How does a small protein hold on to a surface that is oily in the middle and charged around the edges? The site before us, formed mostly by helices, poses that problem: a binder must cover the nonpolar side chains without stranding the charged ones away from water. Our target is the protein component of ribonuclease P from a Terrabacteria organism, and our binder is a nanobody. Every structure and outcome here is computed, and none comes from an assay.

The target sequence: MRRVVKREHRILKNEQFQNIIKNGKLTKTPLCYGYFAPNELETLRVGVAVSKKIGNAVTRNKIKRQIKAIVRPYIKTHTGDFIIVAKKEINNSSFGDLVDAIAKIFDSNGD

The starting nanobody, numbered sequentially rather than by an antibody scheme: DVQLVESGGGLVQPGGSLRLSCAASESISSIKLLAWYRQGPGEQRELVAVIFSLGGTIYADSVKGRFTISRDNAKNMVYLLMSNLRPEDTAVYYCNRLRETPWGQGTQVTVSS

Co-folded model of the target and the binder:
Amino acid sequence: MRRVVKREHRILKNEQFQNIIKNGKLTKTPLCYGYFAPNELETLRVGVAVSKKIGNAVTRNKIKRQIKAIVRPYIKTHTGDFIIVAKKEINNSSFGDLVDAIAKIFDSNGD
Amino acid sequence: DVQLVESGGGLVQPGGSLRLSCAASESISSIKLLAWYRQGPGEQRELVAVIFSLGGTIYADSVKGRFTISRDNAKNMVYLLMSNLRPEDTAVYYCNRLRETPWGQGTQVTVSS
Repeated sequence: MRRVVKREHRILKNEQFQNIIKNGKLTKTPLCYGYFAPNELETLRVGVAVSKKIGNAVTRNKIKRQIKAIVRPYIKTHTGDFIIVAKKEINNSSFGDLVDAIAKIFDSNGD
Repeated sequence: DVQLVESGGGLVQPGGSLRLSCAASESISSIKLLAWYRQGPGEQRELVAVIFSLGGTIYADSVKGRFTISRDNAKNMVYLLMSNLRPEDTAVYYCNRLRETPWGQGTQVTVSS
């Protein structure tokens, strides 16, 4: 089931989340930060963080859905743990800008 | 650098279909991301669809369910099949590598009301 971001491809525990942010390799883009740590699973796991400062729950959930949809194709080509943290600038960005930013994160690590 | 040439545009009625083609000057099998963009009158160029080397796809919300991007690595071609066309789909359509800057001439699609 590689075409859907299922539980096996999501970082679900807060402790894993915080550890990757503290210790992972950072890639900066105009719209988001990407944190990467290798894993022993030969699989891609992705976490998405959208702060309450970005917007209300509807806005944050829309952003999370967009990011997850863009990430899904990378399941076939990448492994490791990635956390994608939205920046405020994401609110004024195009869909294409977000696709470009996420591509930069995945070009840097995990393939 | 790979050169990408768009073709297949034309005048079409609302609800109609059209297939755009993008011919590459060299092998595309190693190109990870290929994309269609469009630019309507007085508008900024916007991403329409992306296709990955292994066949994964991403679509803008405005075209999801109506447009299909595909690639034929053997023929060095990228396609955009557009169905259920609407006047707001009127634009010049461009094929490009994601994050590459030289744009071709594009191909005009006009959906008449």

In the starting model, the binder's CDR2 loop sets Phe52, Leu54 and Ile58 against the target's stretch from Ile70 to Thr77. Binder Ile58 also meets target Phe95, as do framework residues Leu47 and Ala60. From CDR3, Leu98 rests on target Val99 and Arg99 pairs with target Asp107, while Lys32 in CDR1 pairs with target Asp111. Each round mutates the working design, our best so far, and is judged against it.

## Round 1: Position 98

We begin with p.Leu98Tyr, which likely disfavors complex formation, and strongly. The CDR3 leucine lies against target Val99; with tyrosine, no reliable bound arrangement emerges. A longer, rigid ring may fit poorly here, though we have no contacts to confirm that.

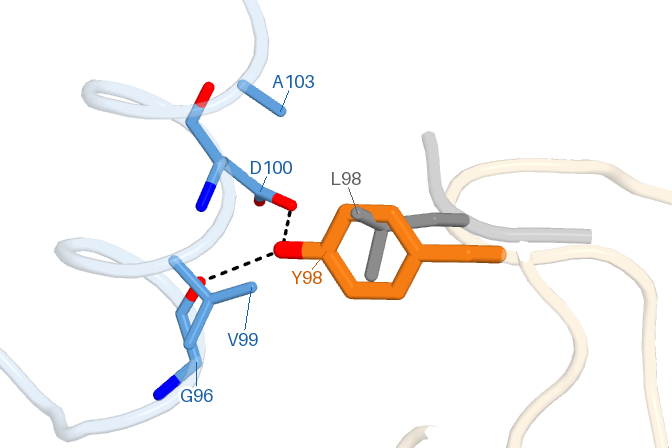
Binder p.Leu98Tyr near target Gly96, Val99, Asp100 and Ala103, with the old side chain gray, the new one orange and target residues blue. Here and below, any dashes link polar atoms that lie close in one sampled model; the discussion ignores those that don't recur across predictions.

## Round 2: Positions 52 and 59

In this model, p.Phe52Leu + p.Tyr59His appears to leave the binder far worse at binding the target. Within CDR2, Phe52 covers target Pro73 and Tyr74, whereas Tyr59 only grazes target Phe95. The variant cannot be placed with confidence. Losing the phenylalanine ring is the natural suspect, but this pair cannot separate the two effects.

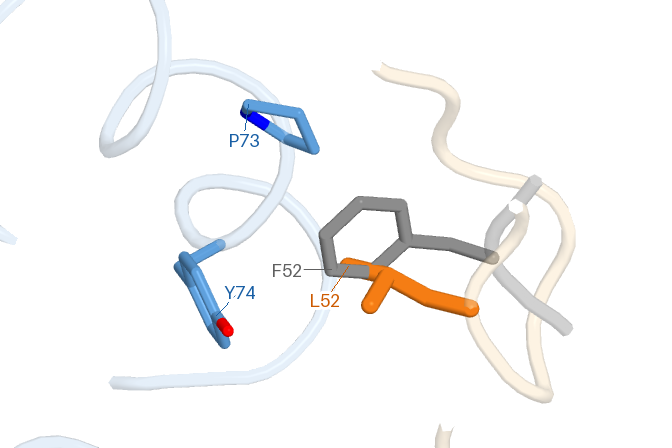
Binder p.Phe52Leu beside target Pro73 and Tyr74.

## Round 3: Positions 58 and 98

The p.Ile58Gly + p.Leu98Lys variant is expected to bind much less tightly than the working design. Glycine removes the side chain that sits among target Ile70, Pro73 and Phe95, and lysine brings a charge toward target Val99. Either could be costly, and the resulting complex is too uncertain to tell us which.

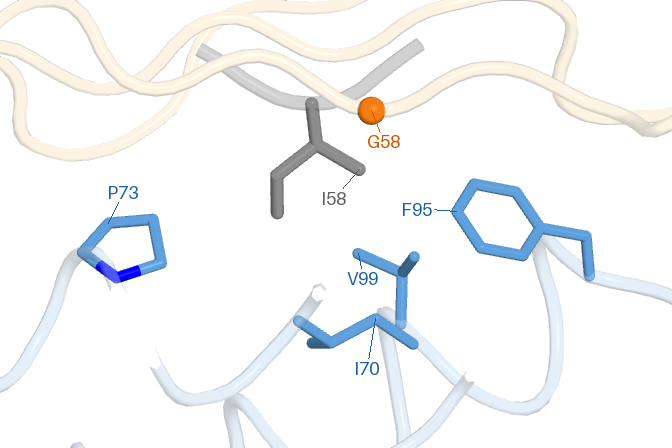
Binder p.Ile58Gly among target Ile70, Pro73, Phe95 and Val99.

## Round 4: Position 99

Next, p.Arg99Thr likely disfavors complex formation by a wide margin. The arginine lies along target Asp100 and forms a salt bridge with target Asp107. Threonine gives no dependable pose, plausibly because a short, neutral side chain leaves this acidic patch without a partner.

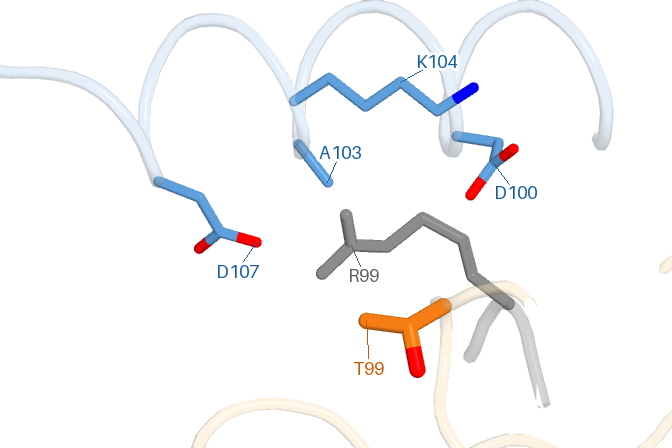
Binder p.Arg99Thr facing target Asp100, Ala103, Lys104 and Asp107.

## Round 5: Positions 50 and 54

With p.Val50Leu + p.Leu54Asn, the modelled binder appears far worse at binding. In CDR2, Val50 hardly reaches target Val99, while Leu54 leans on target Lys76 and Thr77. The variant finds no convincing placement. Crowding at position 50 and lost nonpolar contact at 54 are both possible explanations.

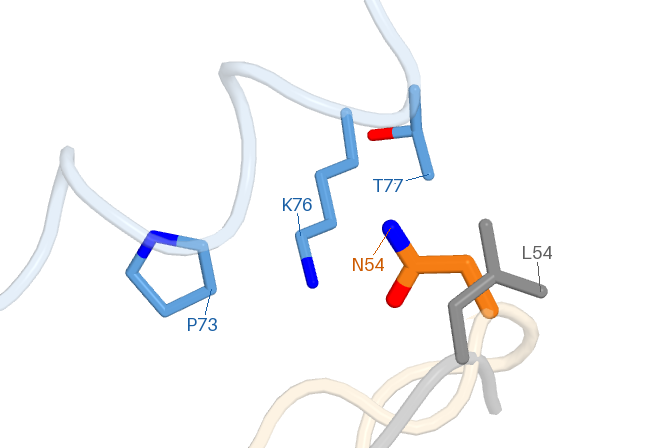
Binder p.Leu54Asn near target Pro73, Lys76 and Thr77.

## Round 6: Position 58

Taken alone, p.Ile58Tyr is predicted to bind far less tightly than the working design, still our starting sequence. Isoleucine nestles among target Ile70, Pro73 and Phe95; with tyrosine, the binding geometry becomes uncertain. We might infer that the ring needs more room than this hollow offers.

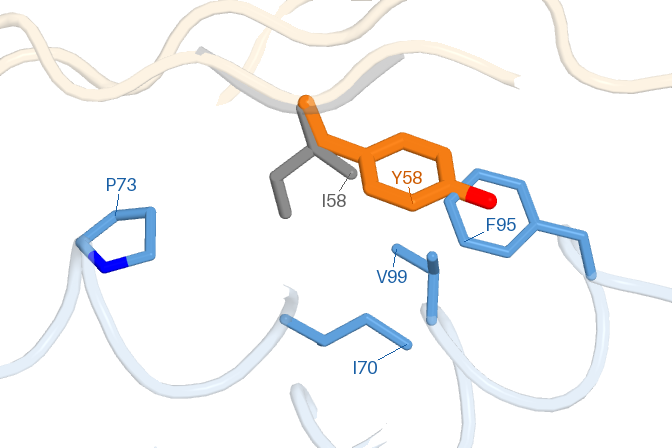
Binder p.Ile58Tyr laid onto the earlier design's pose, with target Ile70, Pro73, Phe95 and Val99.

## Round 7: Position 58

At the same position, p.Ile58Val likely favors complex formation, and it enters the working design. Valine touches the same target residues, Ile70, Pro73 and Phe95, so the contacts alone do not explain the gain. Perhaps a branched hydrophobic side chain that is one carbon smaller settles in more easily.

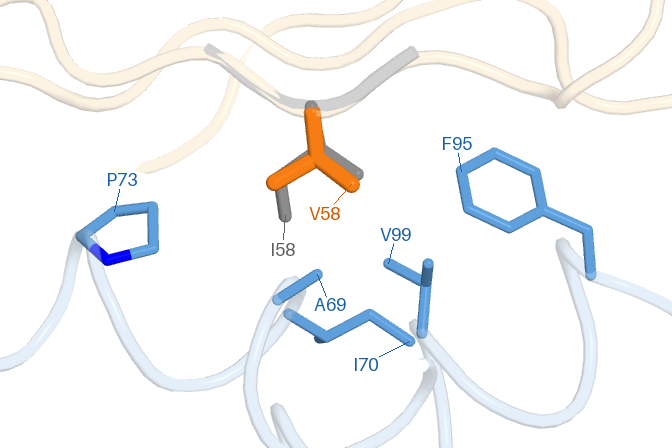
Binder p.Ile58Val among target Ala69, Ile70, Pro73, Phe95 and Val99.

## Round 8: Position 56

In this model, p.Gly56Asp appears to leave the binder better at binding the target, and we carry it forward. The CDR2 glycine merely brushes target Pro73. Aspartate lies against both Pro73 and Lys76 and forms a salt bridge with that lysine. Binder Val58 loses its own contact with Pro73, but the new charge pair seems to outweigh that.

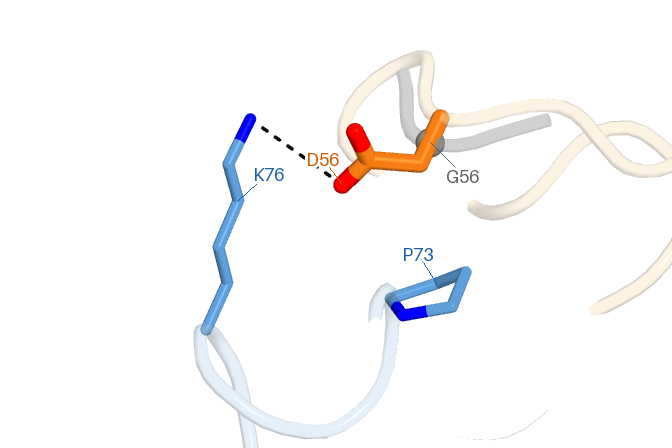
Binder p.Gly56Asp beside target Pro73 and Lys76.

## Round 9: Positions 33 and 99

The p.Leu33Arg + p.Arg99Gln variant is predicted to bind more tightly than the working design, so both mutations stay. In CDR1, leucine scarcely meets target Tyr74 and Ala103; arginine hydrogen-bonds to Tyr74 and pairs with target Asp107. Binder Gln99 gives up the old bridge to Asp107 but stays against target Asp100. Meanwhile, binder Lys32 switches from target Asp111 to Asp107, and binder Val58 regains target Pro73.

Notice that CDR1 now supplies the positive charge at Asp107. That may be why Arg99 can go here when its loss in round 4 is so costly, although we cannot credit either mutation separately.

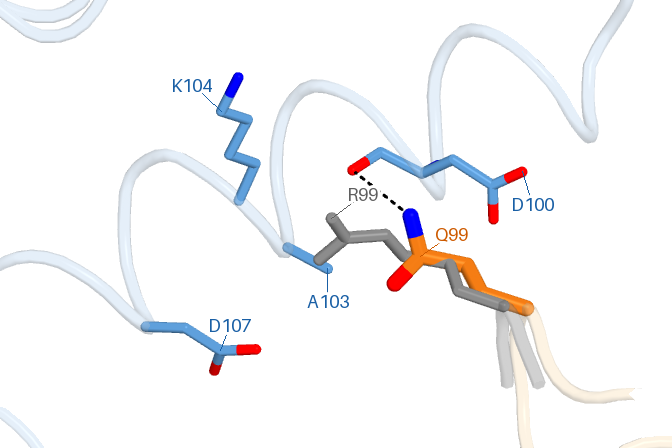
Binder p.Arg99Gln facing target Asp100, Ala103, Lys104 and Asp107.

## Round 10: Position 52

Back in CDR2, p.Phe52Gln likely disfavors complex formation. Glutamine still reaches target Pro73 and Tyr74, so the difference presumably lies in the quality of contact. A flexible, polar side chain is a poor substitute for a flat aromatic face against two rings.

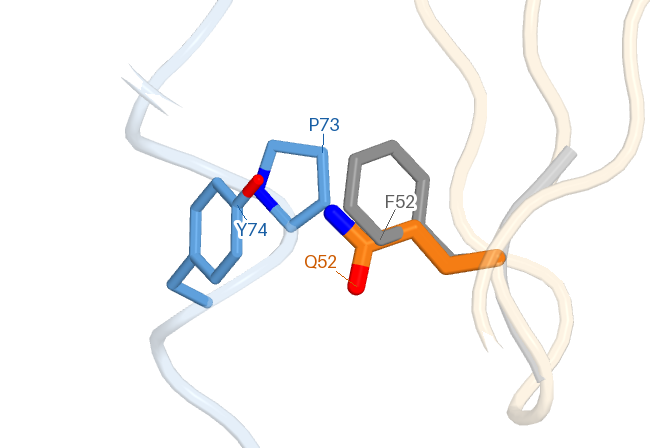
Binder p.Phe52Gln against target Pro73 and Tyr74.

## Round 11: Position 52

In the model, p.Phe52Ile appears to leave the binder much worse at binding. Isoleucine keeps target Pro73 but loses Tyr74, and a contact gained between binder Leu54 and target Thr77 does not compensate. Being hydrophobic seems insufficient here; shape and reach apparently matter too.

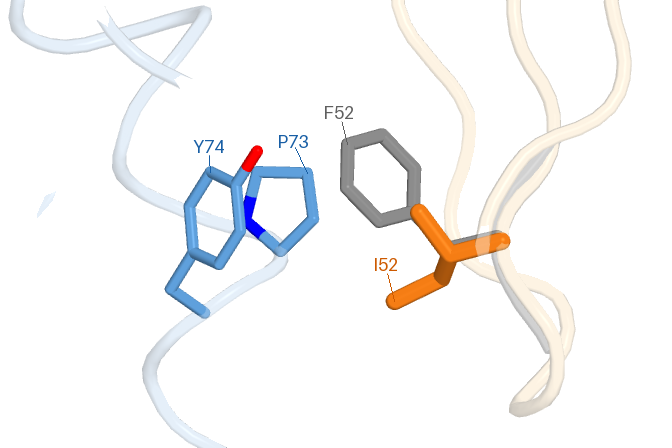
Binder p.Phe52Ile beside target Pro73 and Tyr74.

## Round 12: Positions 54 and 59

The p.Leu54Met + p.Tyr59Lys variant is expected to bind about as tightly as the working design, which stays as it is. Methionine lies on target Lys76 just as leucine does, and lysine, like tyrosine, only skims target Phe95. Similar contacts go with a similar prediction.

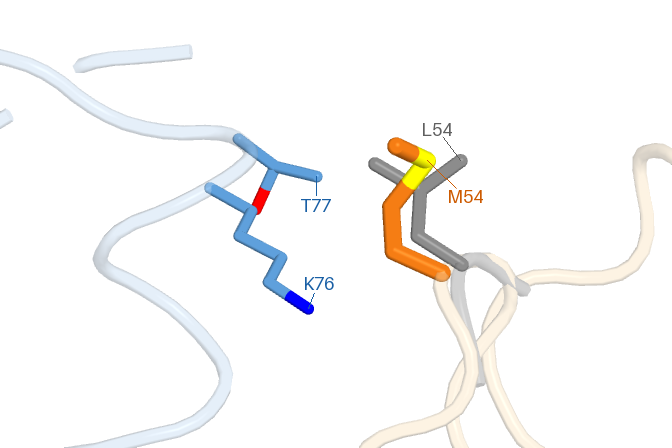
Binder p.Leu54Met near target Lys76 and Thr77.

## Round 13: Position 58

Now p.Val58Tyr, which likely disfavors complex formation. Tyrosine keeps valine's contacts with target Ile70, Pro73 and Phe95, adds target Val99, and hydrogen-bonds to the backbone of Ile70. However, binder Ala60 comes away from Phe95. The bulky ring may be propping the surfaces apart, which would also fit round 6. More contacts at one residue need not make a better interface.

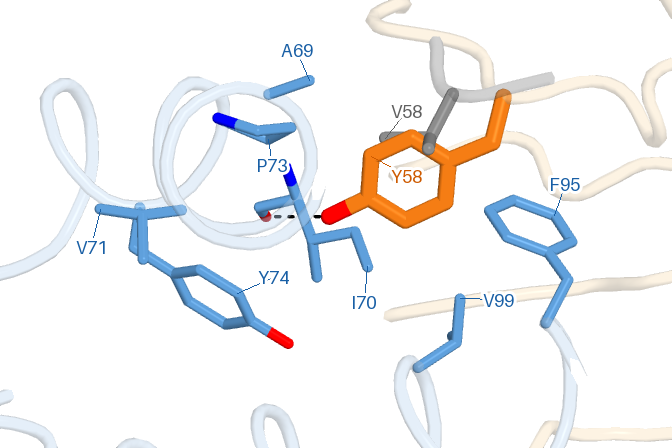
Binder p.Val58Tyr among target Ala69, Ile70, Val71, Pro73, Tyr74, Phe95 and Val99.

## Round 14: Positions 54 and 59

In this model, p.Leu54Tyr + p.Tyr59Met appears to leave the binder no better or worse at binding, and we do not adopt it. Tyrosine at 54 extends the contact from target Lys76 to Thr77, while methionine at 59 remains marginal to target Phe95. This edge of the site seems to accept various sizeable side chains without rewarding them.

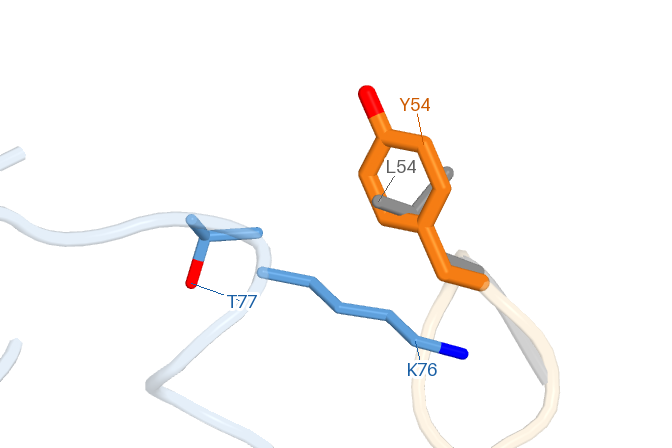
Binder p.Leu54Tyr near target Lys76 and Thr77.

## Round 15: Position 59

Taken alone, p.Tyr59Leu is predicted to bind about as tightly as the working design, so tyrosine remains. Both side chains make only glancing contact with target Phe95. This single mutation supports what the pairs suggest: position 59 contributes little.

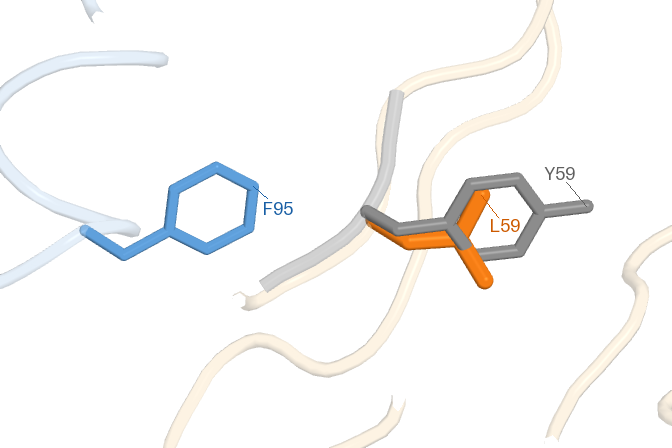
Binder p.Tyr59Leu near target Phe95.

## Round 16: Positions 98 and 99

In CDR3, p.Leu98Tyr + p.Gln99Gly likely disfavors complex formation. Where leucine touches target Val99, tyrosine lies on Val99 and Asp100, hydrogen-bonding to both backbones and to the aspartate side chain. Glycine, though, loses glutamine's hold on Asp100. The new hydrogen bonds may simply replace bonds to water. Round 1 casts suspicion on the tyrosine, but either mutation could contribute here.

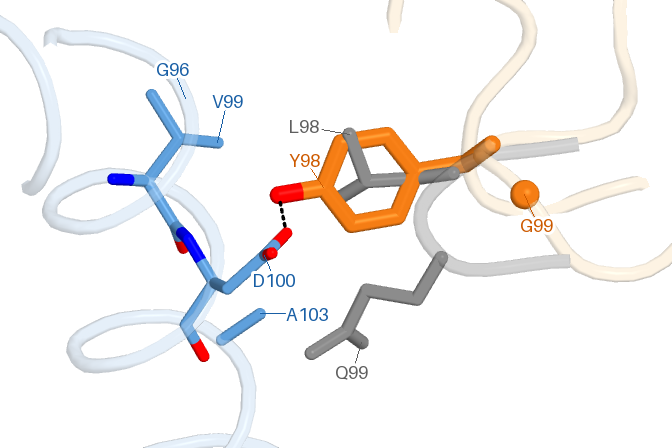
Binder p.Leu98Tyr + p.Gln99Gly near target Gly96, Val99, Asp100 and Ala103.

## Round 17: Position 52

On its own, p.Phe52Leu appears to leave the modelled binder worse at binding. Leucine retains target Pro73 and Tyr74, and binder Leu54 picks up target Thr77. As with glutamine and isoleucine, the missing aromatic face is a reasonable explanation, and it may account for part of the loss in round 2.

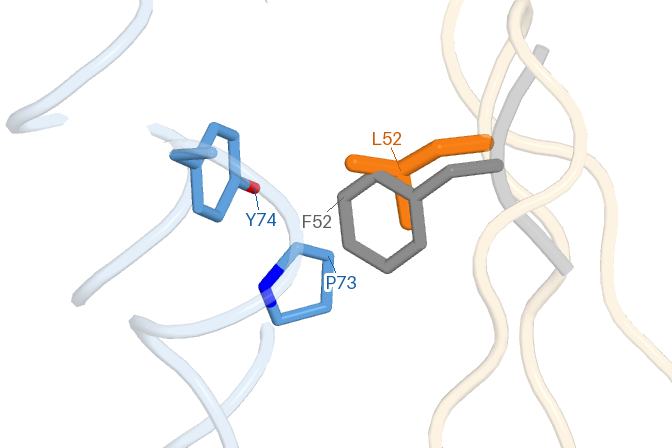
Binder p.Phe52Leu against target Pro73 and Tyr74.

## What this target asks of a binder

The best design is the one from round 9, carrying p.Leu33Arg + p.Gly56Asp + p.Ile58Val + p.Arg99Gln. It is predicted to bind far better than the start, with a confidently modelled interface.

Its sequence: DVQLVESGGGLVQPGGSLRLSCAASESISSIKRLAWYRQGPGEQRELVAVIFSLGDTVYADSVKGRFTISRDNAKNMVYLLMSNLRPEDTAVYYCNRLQETPWGQGTQVTVSS

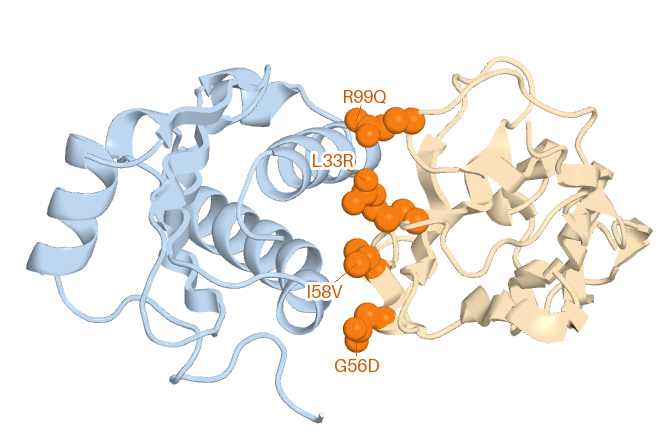
The whole final complex, with the target pale blue, the binder pale orange and side chains that differ from the start as orange spheres.

In the middle of the site, the predictions favor nonpolar side chains of the appropriate shape: aromatic Phe52 over target Pro73 and Tyr74, compact Val58 among target Ile70, Pro73 and Phe95, and Leu98 on target Val99. Binder Leu47 and Ala60, never varied, complete the cover around target Phe95.

Around the edges, they favor complementary charge. Binder Asp56 pairs with target Lys76 and, in the final model, Arg72. Binder Lys32 and Arg33 meet target Asp107, with Arg33 also bonding to Tyr74 and Gln99 resting on target Asp100. Binder Asp61 pairs with target Arg65, although binder Lys64 puts a like charge nearby, an untested feature. Position 59 appears permissive, and position 54 seems to accept leucine, methionine or tyrosine.

The predictions argue against giving up the ring at 52, putting tyrosine at 58 or 98, and removing the positive charge at 99 without providing another partner for target Asp107.